# Tuning an antibody Fv against ThiS

## The starting design

The target is the thiamine biosynthesis protein ThiS from an unclassified member of the Parcubacteria group.

Target sequence: MTTAAEPRRESTVRLVVQDQTERVPFTSGLTVAGLLQSKGVVPNGKNTVSVNGEPVRDPRERTVRENDLVVVTPKVANG

Starting Fv: VH: QVQLVQSGAEVKKPGASVKVSCKASGYTFTDYDMHWVRQAPGQGLEWMGWINPRYGITNYAQKFQGRVTMTRDTSISTAYMELSRLRSDDTAVYYCARDGQGISGTSGDDSTYWGQGTLVTVSS VL: DIQMTQSPSSLSASVGDRVTITCRASQSVRNYLNWYQQKPGKAPKLLIYAASSLQSGVPSRFSGSGSGTDFTLTISSLQPEDFATYYCQQELKTPWTFGQGTKVEIK

Structure prediction before any mutation:
């Protein structure tokens, strides 16, 4: 019996939209904006986006990293 | 040696709530998401939701939205699942299961580990 | 939700037999497919992850193959300790969904 090397998992992020989470594969350099566009999530003023619990000010400038947790939530109405 | 140790069996009446605990050891608790899955007697496995223990972010199956709350206490490496307004078809074994893929920056293994299960019986 | 359909729902086999269980997803799950073994009164035990990767400590008679929508678990030579129910499970998207299970019994 021999110990087999563990296979590499592909690079993915977890994308949470509403009540669903999906593992999304990516290549180096993908931005949060690019991720959202690839999944048909329109970056507009009706959603907020966080990565690992931190709000993203400009999704076009933030790149994703392996296993990032990207959460898209509808903006709450101003009180 | 990763271990997930769950709280003991519970017997509840319809309309009550139950809170099941899952204590983790052998790994960094905040590095991996925790899932909850149940199994009714003689039936298959049904996913209920998950919690990210580092940030407290949760995601619940639509069937349980409004009845389930998943929380954690990172100081004692323990996840909790509370199910309210119990009915007889909630009788099941409830499992916690660690996600096999760690959060950004982890170097742990890729295995999925399961708790021993907690039988919750709901009877009138 | 992604539906997972296992086949067969049960089977009887002799020690030493080659056993094949199939799992079909209603849409592609890429390779995010796990196989579990579950014995009565016990939690599921991970056998195969990423469709074909053998979990550490699992005997090499277990193997997985497939990608996308069609997956197979094979036990090359069935042993007495392999009587159990086997589940496939996808983890590409939540909710996690499981096949209905395949009960393997000794003839």

All structures and outcomes here are computed predictions, unverified by experiment. Binder residues are marked HC (heavy chain) or LC (light chain) and numbered sequentially along each chain.

LC Leu92 and LC Thr94 pair backbone to backbone with a target strand at Arg23 and Thr21, while HC Trp50 rests against target Val16 and Thr21. Salt bridges join HC Asp33, HC Asp99 and LC Glu91 to target Arg14, Arg23 and Arg9, respectively. Each trial builds on the best design so far.

## Trial 1: HC Asn59 to Leu, LC Leu92 to His

The prediction for this pair is reduced binding. HC Asn59 hydrogen-bonds to target Thr21 and the Asp19 backbone, which a leucine side chain cannot do. That may explain the loss, but the variant has no reliable structure.

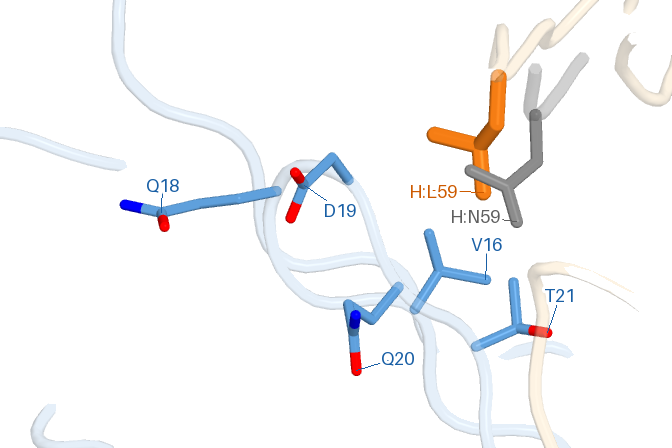
HC Asn59 to Leu, with the old side chain gray, the new one orange, and target residues including Asp19 and Thr21 blue. These views use one predicted model apiece and draw its polar contacts as dashes; some don't hold up in repeat predictions, and the text doesn't count them.

## Trial 2: HC Gly102 to Ala, LC Asn31 to Tyr, LC Thr94 to Lys

Predicted affinity after these changes stands far below that of the start. LC Thr94 fits against target Thr21, where a long, charged lysine may be awkward, although the new contacts are uncertain.

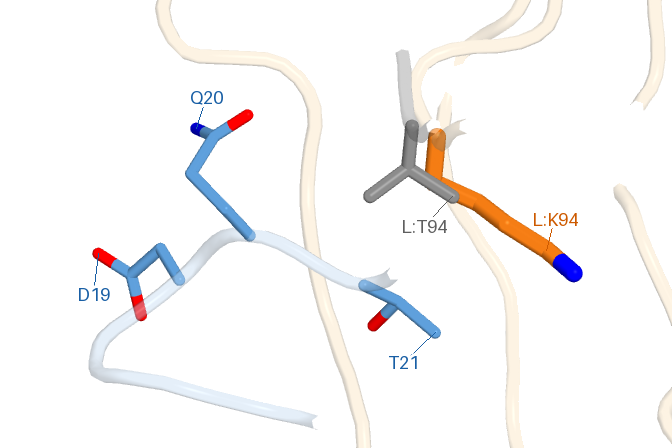
LC Thr94 to Lys beside target Asp19, Gln20 and Thr21.

## Trial 3: HC Asp99 to Glu, HC Gln101 to Gly, HC Gly102 to Asp

These changes make the modelled interaction weaker. Glycine removes the HC Gln101 side chain that hydrogen-bonds to target Arg23 and Asn67, a plausible cost, though the altered loop cannot be placed with confidence.

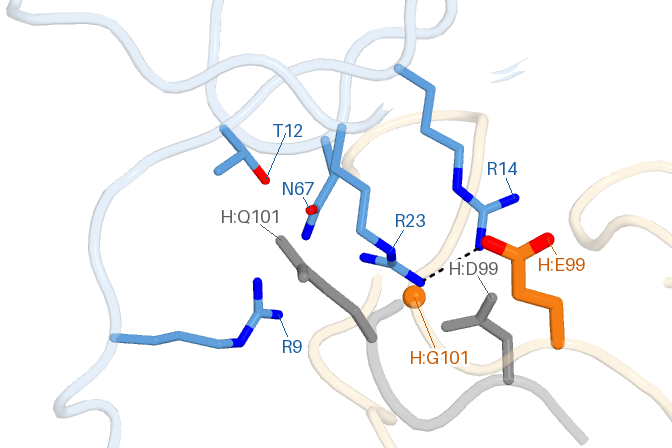
HC Gln101 to Gly and HC Asp99 to Glu near target Arg23 and Asn67.

## Trial 4: HC Asn59 to Asp, LC Arg30 to Phe

Under this pair, computed affinity goes down. HC Asp59 loses the hydrogen bonds to target Asp19 and Thr21 and sets one acid beside another. LC Phe30 touches target Glu10 but cannot keep the salt bridge. Either loss could be responsible.

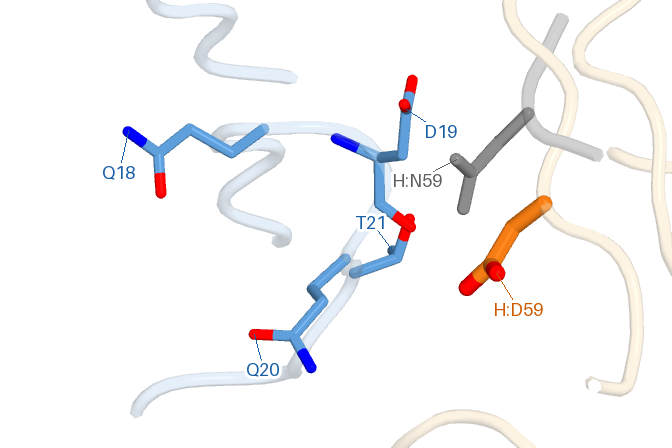
HC Asn59 to Asp beside target Asp19 and Thr21.

## Trial 5: HC Asn52 to Lys, HC Ile57 to Val, LC Glu91 to Ala

This variant is expected to bind more loosely. Alanine cannot form a salt bridge with target Arg9, and lysine brings charge to a position facing nonpolar target Leu69. Without a dependable structure, both explanations are tentative.

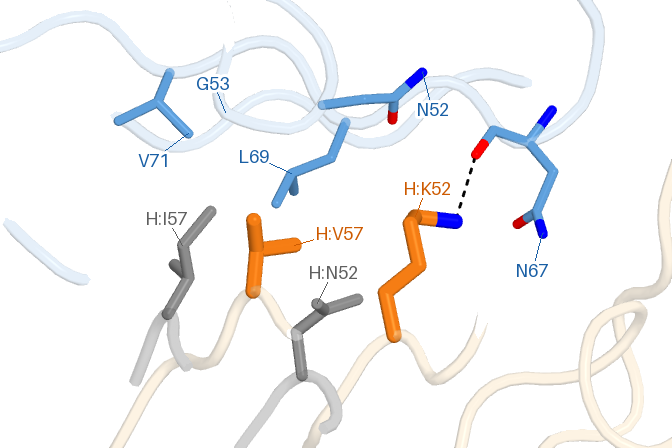
HC Asn52 to Lys and HC Ile57 to Val near target Leu69 and Val71.

## Trial 6: HC Asn52 to Glu, HC Ile103 to Gly

This pair is predicted to bind about as well as the start. HC Glu52 still lies against target Leu69, and HC position 103 only grazes target Asn67 either way. HC Asp99 loses its salt bridge to target Arg23 without an evident net cost.

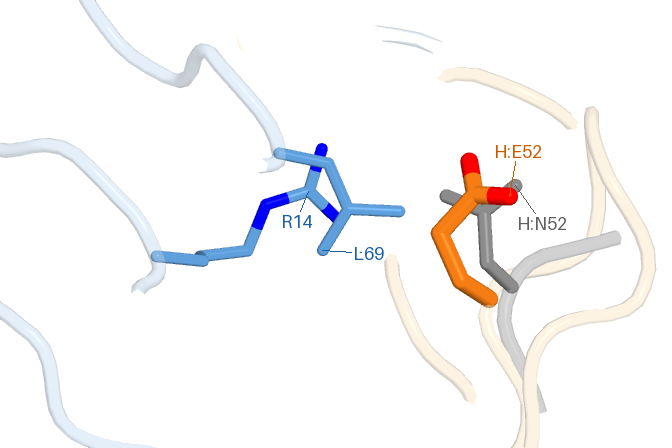
HC Asn52 to Glu near target Arg14 and Leu69.

## Trial 7: HC Tyr55 to Met, LC Asn31 to His

Here the prediction is essentially unchanged binding. HC Met55 keeps contact with target Gly53 but gives up the hydrogen bond and packing at target Asn52. LC His31 reaches target Arg8, perhaps compensating. The start remains the best design so far.

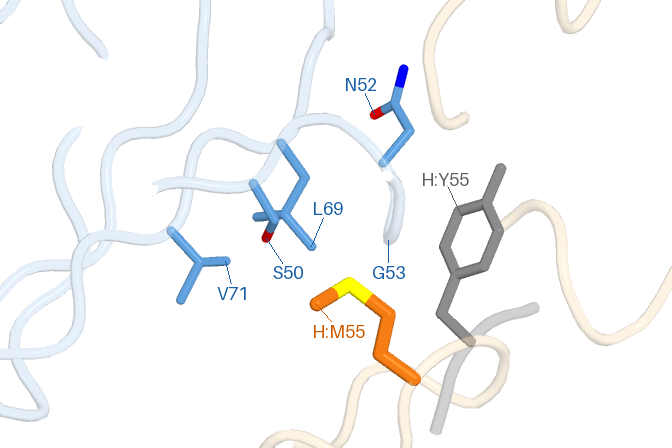
HC Tyr55 to Met beside target Asn52 and Gly53.

## Trial 8: LC Tyr32 to Trp, LC Tyr49 to His

Predicted affinity after this pair stands far above that of the start. LC Trp32 keeps the hydrogen bond to target Glu10 and extends its packing from target Glu10 and Arg23 to Arg9 and Thr12. LC His49 has less contact with target Arg9 than tyrosine does. The broad indole ring is thus the likelier contributor, though neither change is tested alone. Both carry forward.

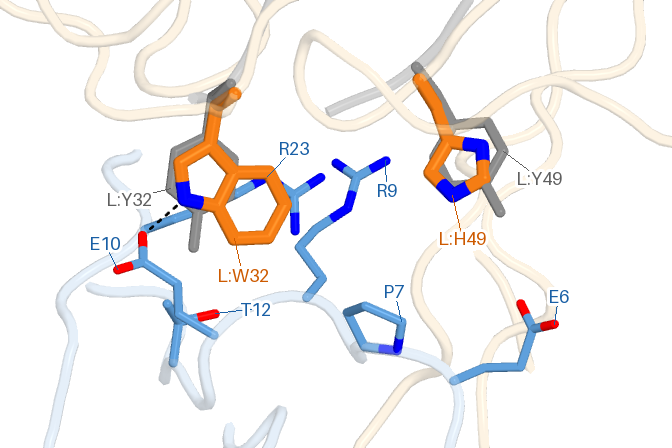
LC Tyr32 to Trp and LC Tyr49 to His near target Arg9, Glu10, Thr12 and Arg23.

## Trial 9: HC Asp99 to Glu, HC Thr106 to Gln

Relative to the best design so far, this pair weakens the modelled interaction. HC Glu99 keeps the salt bridge to target Arg23, while HC Gln106 makes no lasting contact. Nearby HC Ser104 loses hydrogen bonds to target Arg65, Asn67 and Asp68, suggesting a shifted loop.

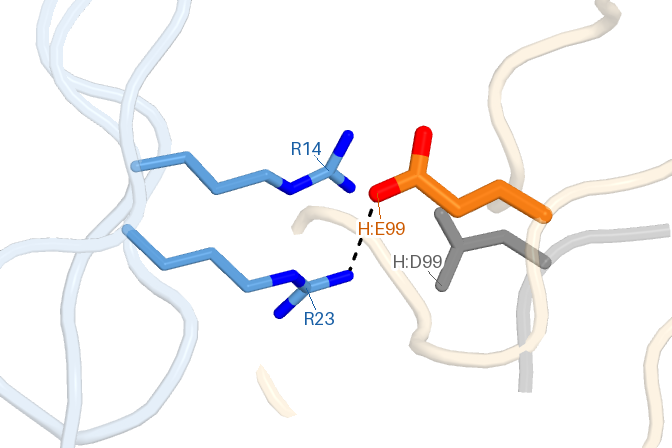
HC Asp99 to Glu near target Arg14 and Arg23.

## Trial 10: HC Gly102 to Tyr, HC Gly108 to Arg, LC Leu92 to Asn

With these changes, computed affinity falls sharply. Contacts at the changed positions stay the same, but HC Ser104 again loses its hydrogen bonds. Replacing flexible glycines with bulky residues may distort the loop.

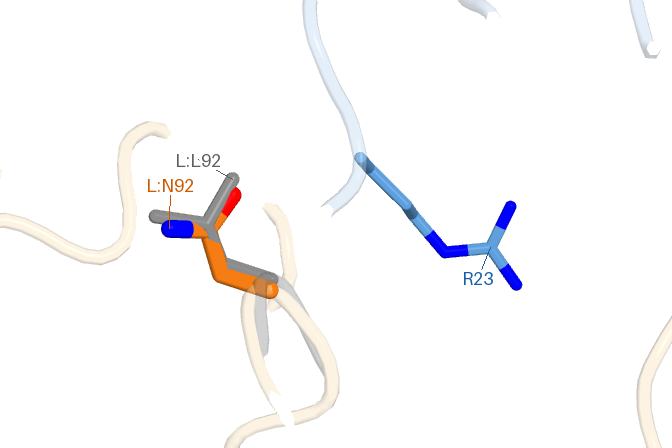
LC Leu92 to Asn beside target Arg23.

## Trial 11: HC Ile57 to Val, HC Ser104 to Arg, LC Thr94 to Gly

The expected result is a looser binder. HC Val57 gains packing on target Leu69 and Val71, and HC Arg104 pairs with target Asp68 but approaches the like charge of target Arg65. LC Gly94 keeps only its backbone bond to target Thr21, which also loses hydrogen bonds from HC Trp50 and HC Asn59. The costs apparently outweigh the gains.

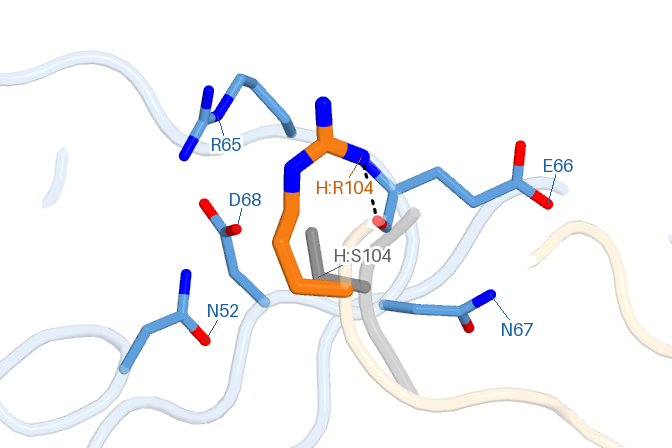
HC Ser104 to Arg near target Arg65, Asn67 and Asp68.

## Trial 12: HC Asp33 to Tyr, HC Gly102 to Asp, HC Asp110 to Ile

This variant is predicted to bind much like the best design so far. HC Tyr33 trades a salt bridge for packing on target Arg14, and HC Asp99 takes over the charge pairing. HC Ile110 loses a salt bridge to target Arg9, while HC Asp102 gains a backbone bond to target Asn67. The effects may cancel, and the changes are not kept.

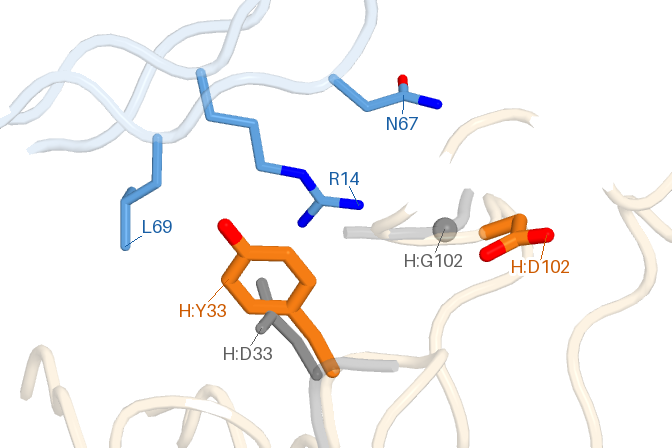
HC Asp33 to Tyr and HC Gly102 to Asp near target Arg14 and Asn67.

## Trial 13: HC Tyr55 to Phe, LC Glu91 to Ser, LC Thr94 to Val

The prediction for this set is greatly reduced binding. Each change removes a polar interaction: HC Phe55 with the target Asn52 backbone, LC Ser91 with target Arg9, and LC Val94 with the target Thr21 backbone. Packing survives, suggesting that shape alone is not enough.

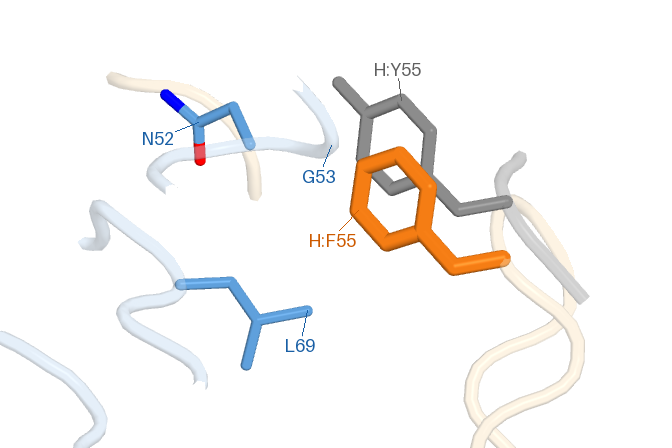
HC Tyr55 to Phe beside target Asn52, Gly53 and Leu69.

## Trial 14: HC Tyr55 to Asn, LC Lys93 to Tyr, LC Thr94 to Gln

Computed affinity stands far below that of the best design so far. HC Asn55 keeps its hydrogen bond but loses packing, and LC Tyr93 still touches target Glu22. LC Gln94 loses the side-chain bond to target Thr21, from which HC Trp50 also disengages, again pointing to that site.

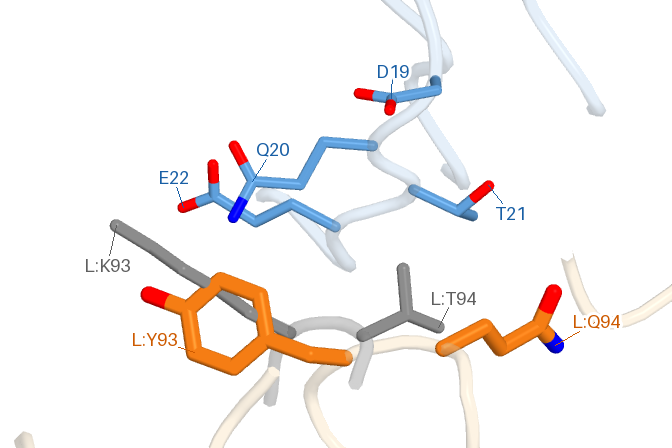
LC Thr94 to Gln and LC Lys93 to Tyr beside target Thr21 and Glu22.

## Trial 15: HC Asp33 to Tyr, HC Gly105 to Pro, LC Trp32 to His

These changes make the modelled interaction stronger. HC Pro105 adds packing on target Glu66 and Asn67 and may stiffen the loop. HC Tyr33 lies against target Arg14, now also held by HC Asp99 and HC Gln101. LC His32 covers less surface than tryptophan but retains the hydrogen bond to target Glu10 and packing on Arg23. Credit cannot be divided among the changes, and all carry forward.

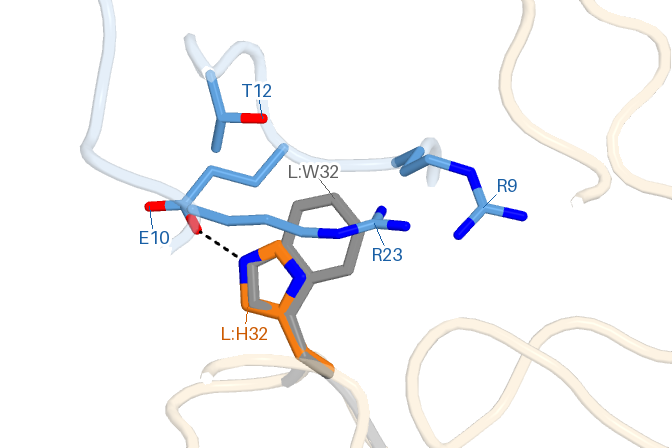
LC Trp32 to His near target Glu10 and Arg23.

## Trial 16: HC Trp50 to Asn, HC Asp99 to Tyr, HC Gln101 to Glu

Under this set, predicted affinity drops steeply. It removes the ring covering target Val16, Thr21 and Leu69, along with the acid bridging target Arg14 and Arg23. Both losses plausibly matter, but the new arrangement is unresolved.

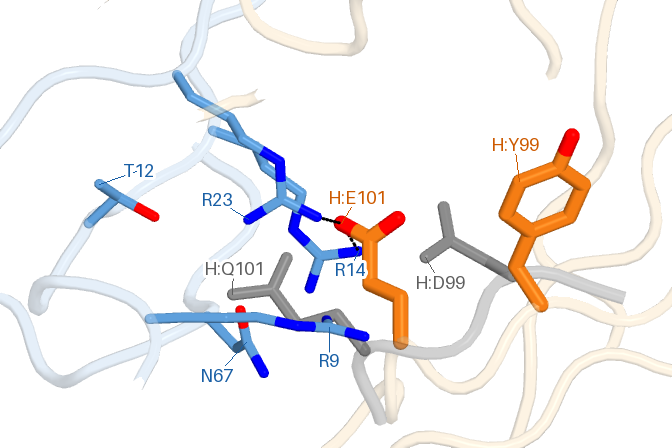
HC Gln101 to Glu and HC Asp99 to Tyr near target Arg14, Arg23 and Asn67.

## Trial 17: HC Tyr33 to Asp, LC Ser53 to Asn, LC Glu91 to Lys

This variant is expected to bind far worse. HC Asp33 regains its salt bridge to target Arg14 as HC Asp99 loses its own, and LC Asn53 remains peripheral. LC Lys91 forfeits salt bridges to target Arg9 and Arg23, making charge reversal the leading suspect.

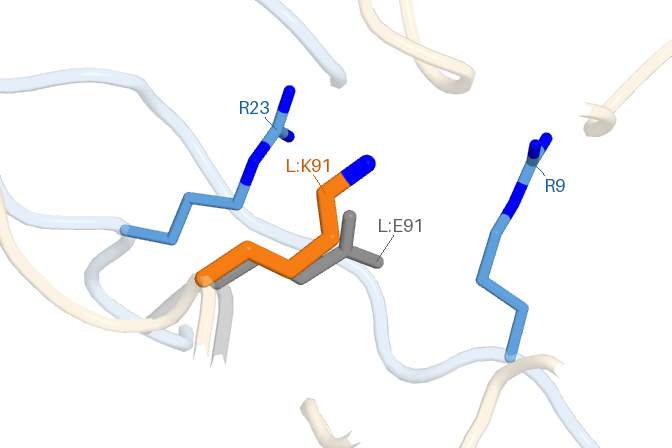
LC Glu91 to Lys near target Arg9 and Arg23.

## The final design

The best design overall comes from trial 15 and is predicted to bind far better than the start. It carries HC Asp33 to Tyr, HC Gly105 to Pro, LC Tyr32 to His and LC Tyr49 to His.

Final Fv: VH: QVQLVQSGAEVKKPGASVKVSCKASGYTFTDYYMHWVRQAPGQGLEWMGWINPRYGITNYAQKFQGRVTMTRDTSISTAYMELSRLRSDDTAVYYCARDGQGISPTSGDDSTYWGQGTLVTVSS VL: DIQMTQSPSSLSASVGDRVTITCRASQSVRNHLNWYQQKPGKAPKLLIHAASSLQSGVPSRFSGSGSGTDFTLTISSLQPEDFATYYCQQELKTPWTFGQGTKVEIK

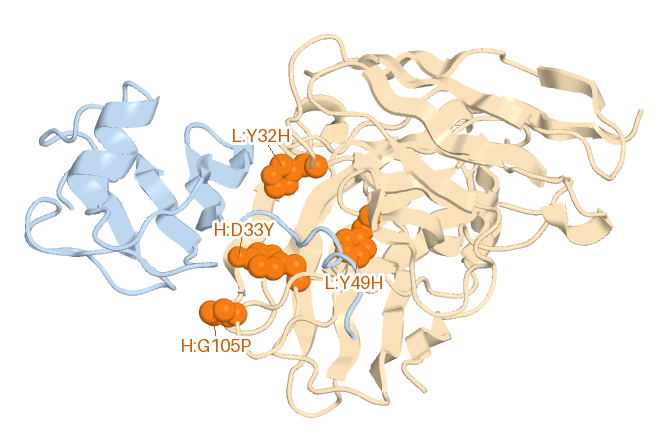
The final complex, with the target pale blue, the binder pale orange and the changed side chains as orange spheres.

## What this target wants

The predictions favor acids at HC 99 and LC 91 facing target Arg9, Arg14 and Arg23, supported by hydrogen bonds from HC Gln101. Around target Thr21, they favor the large ring of HC Trp50, the neutral amide of HC Asn59 and the small hydroxyl-bearing side chain of LC Thr94.

The improved designs place a hydrogen-bonding ring, tryptophan or histidine, at LC 32 against target Glu10 and Arg23, together with LC His49. The best adds tyrosine at HC 33 and proline at HC 105. HC 52 and HC 103 appear more tolerant.

The predictions argue against positive charge at LC 91, replacing LC Thr94, lengthening HC Asp99, or putting bulky residues at both HC 102 and HC 108. Because every trial combines changes, each single-position preference remains an inference.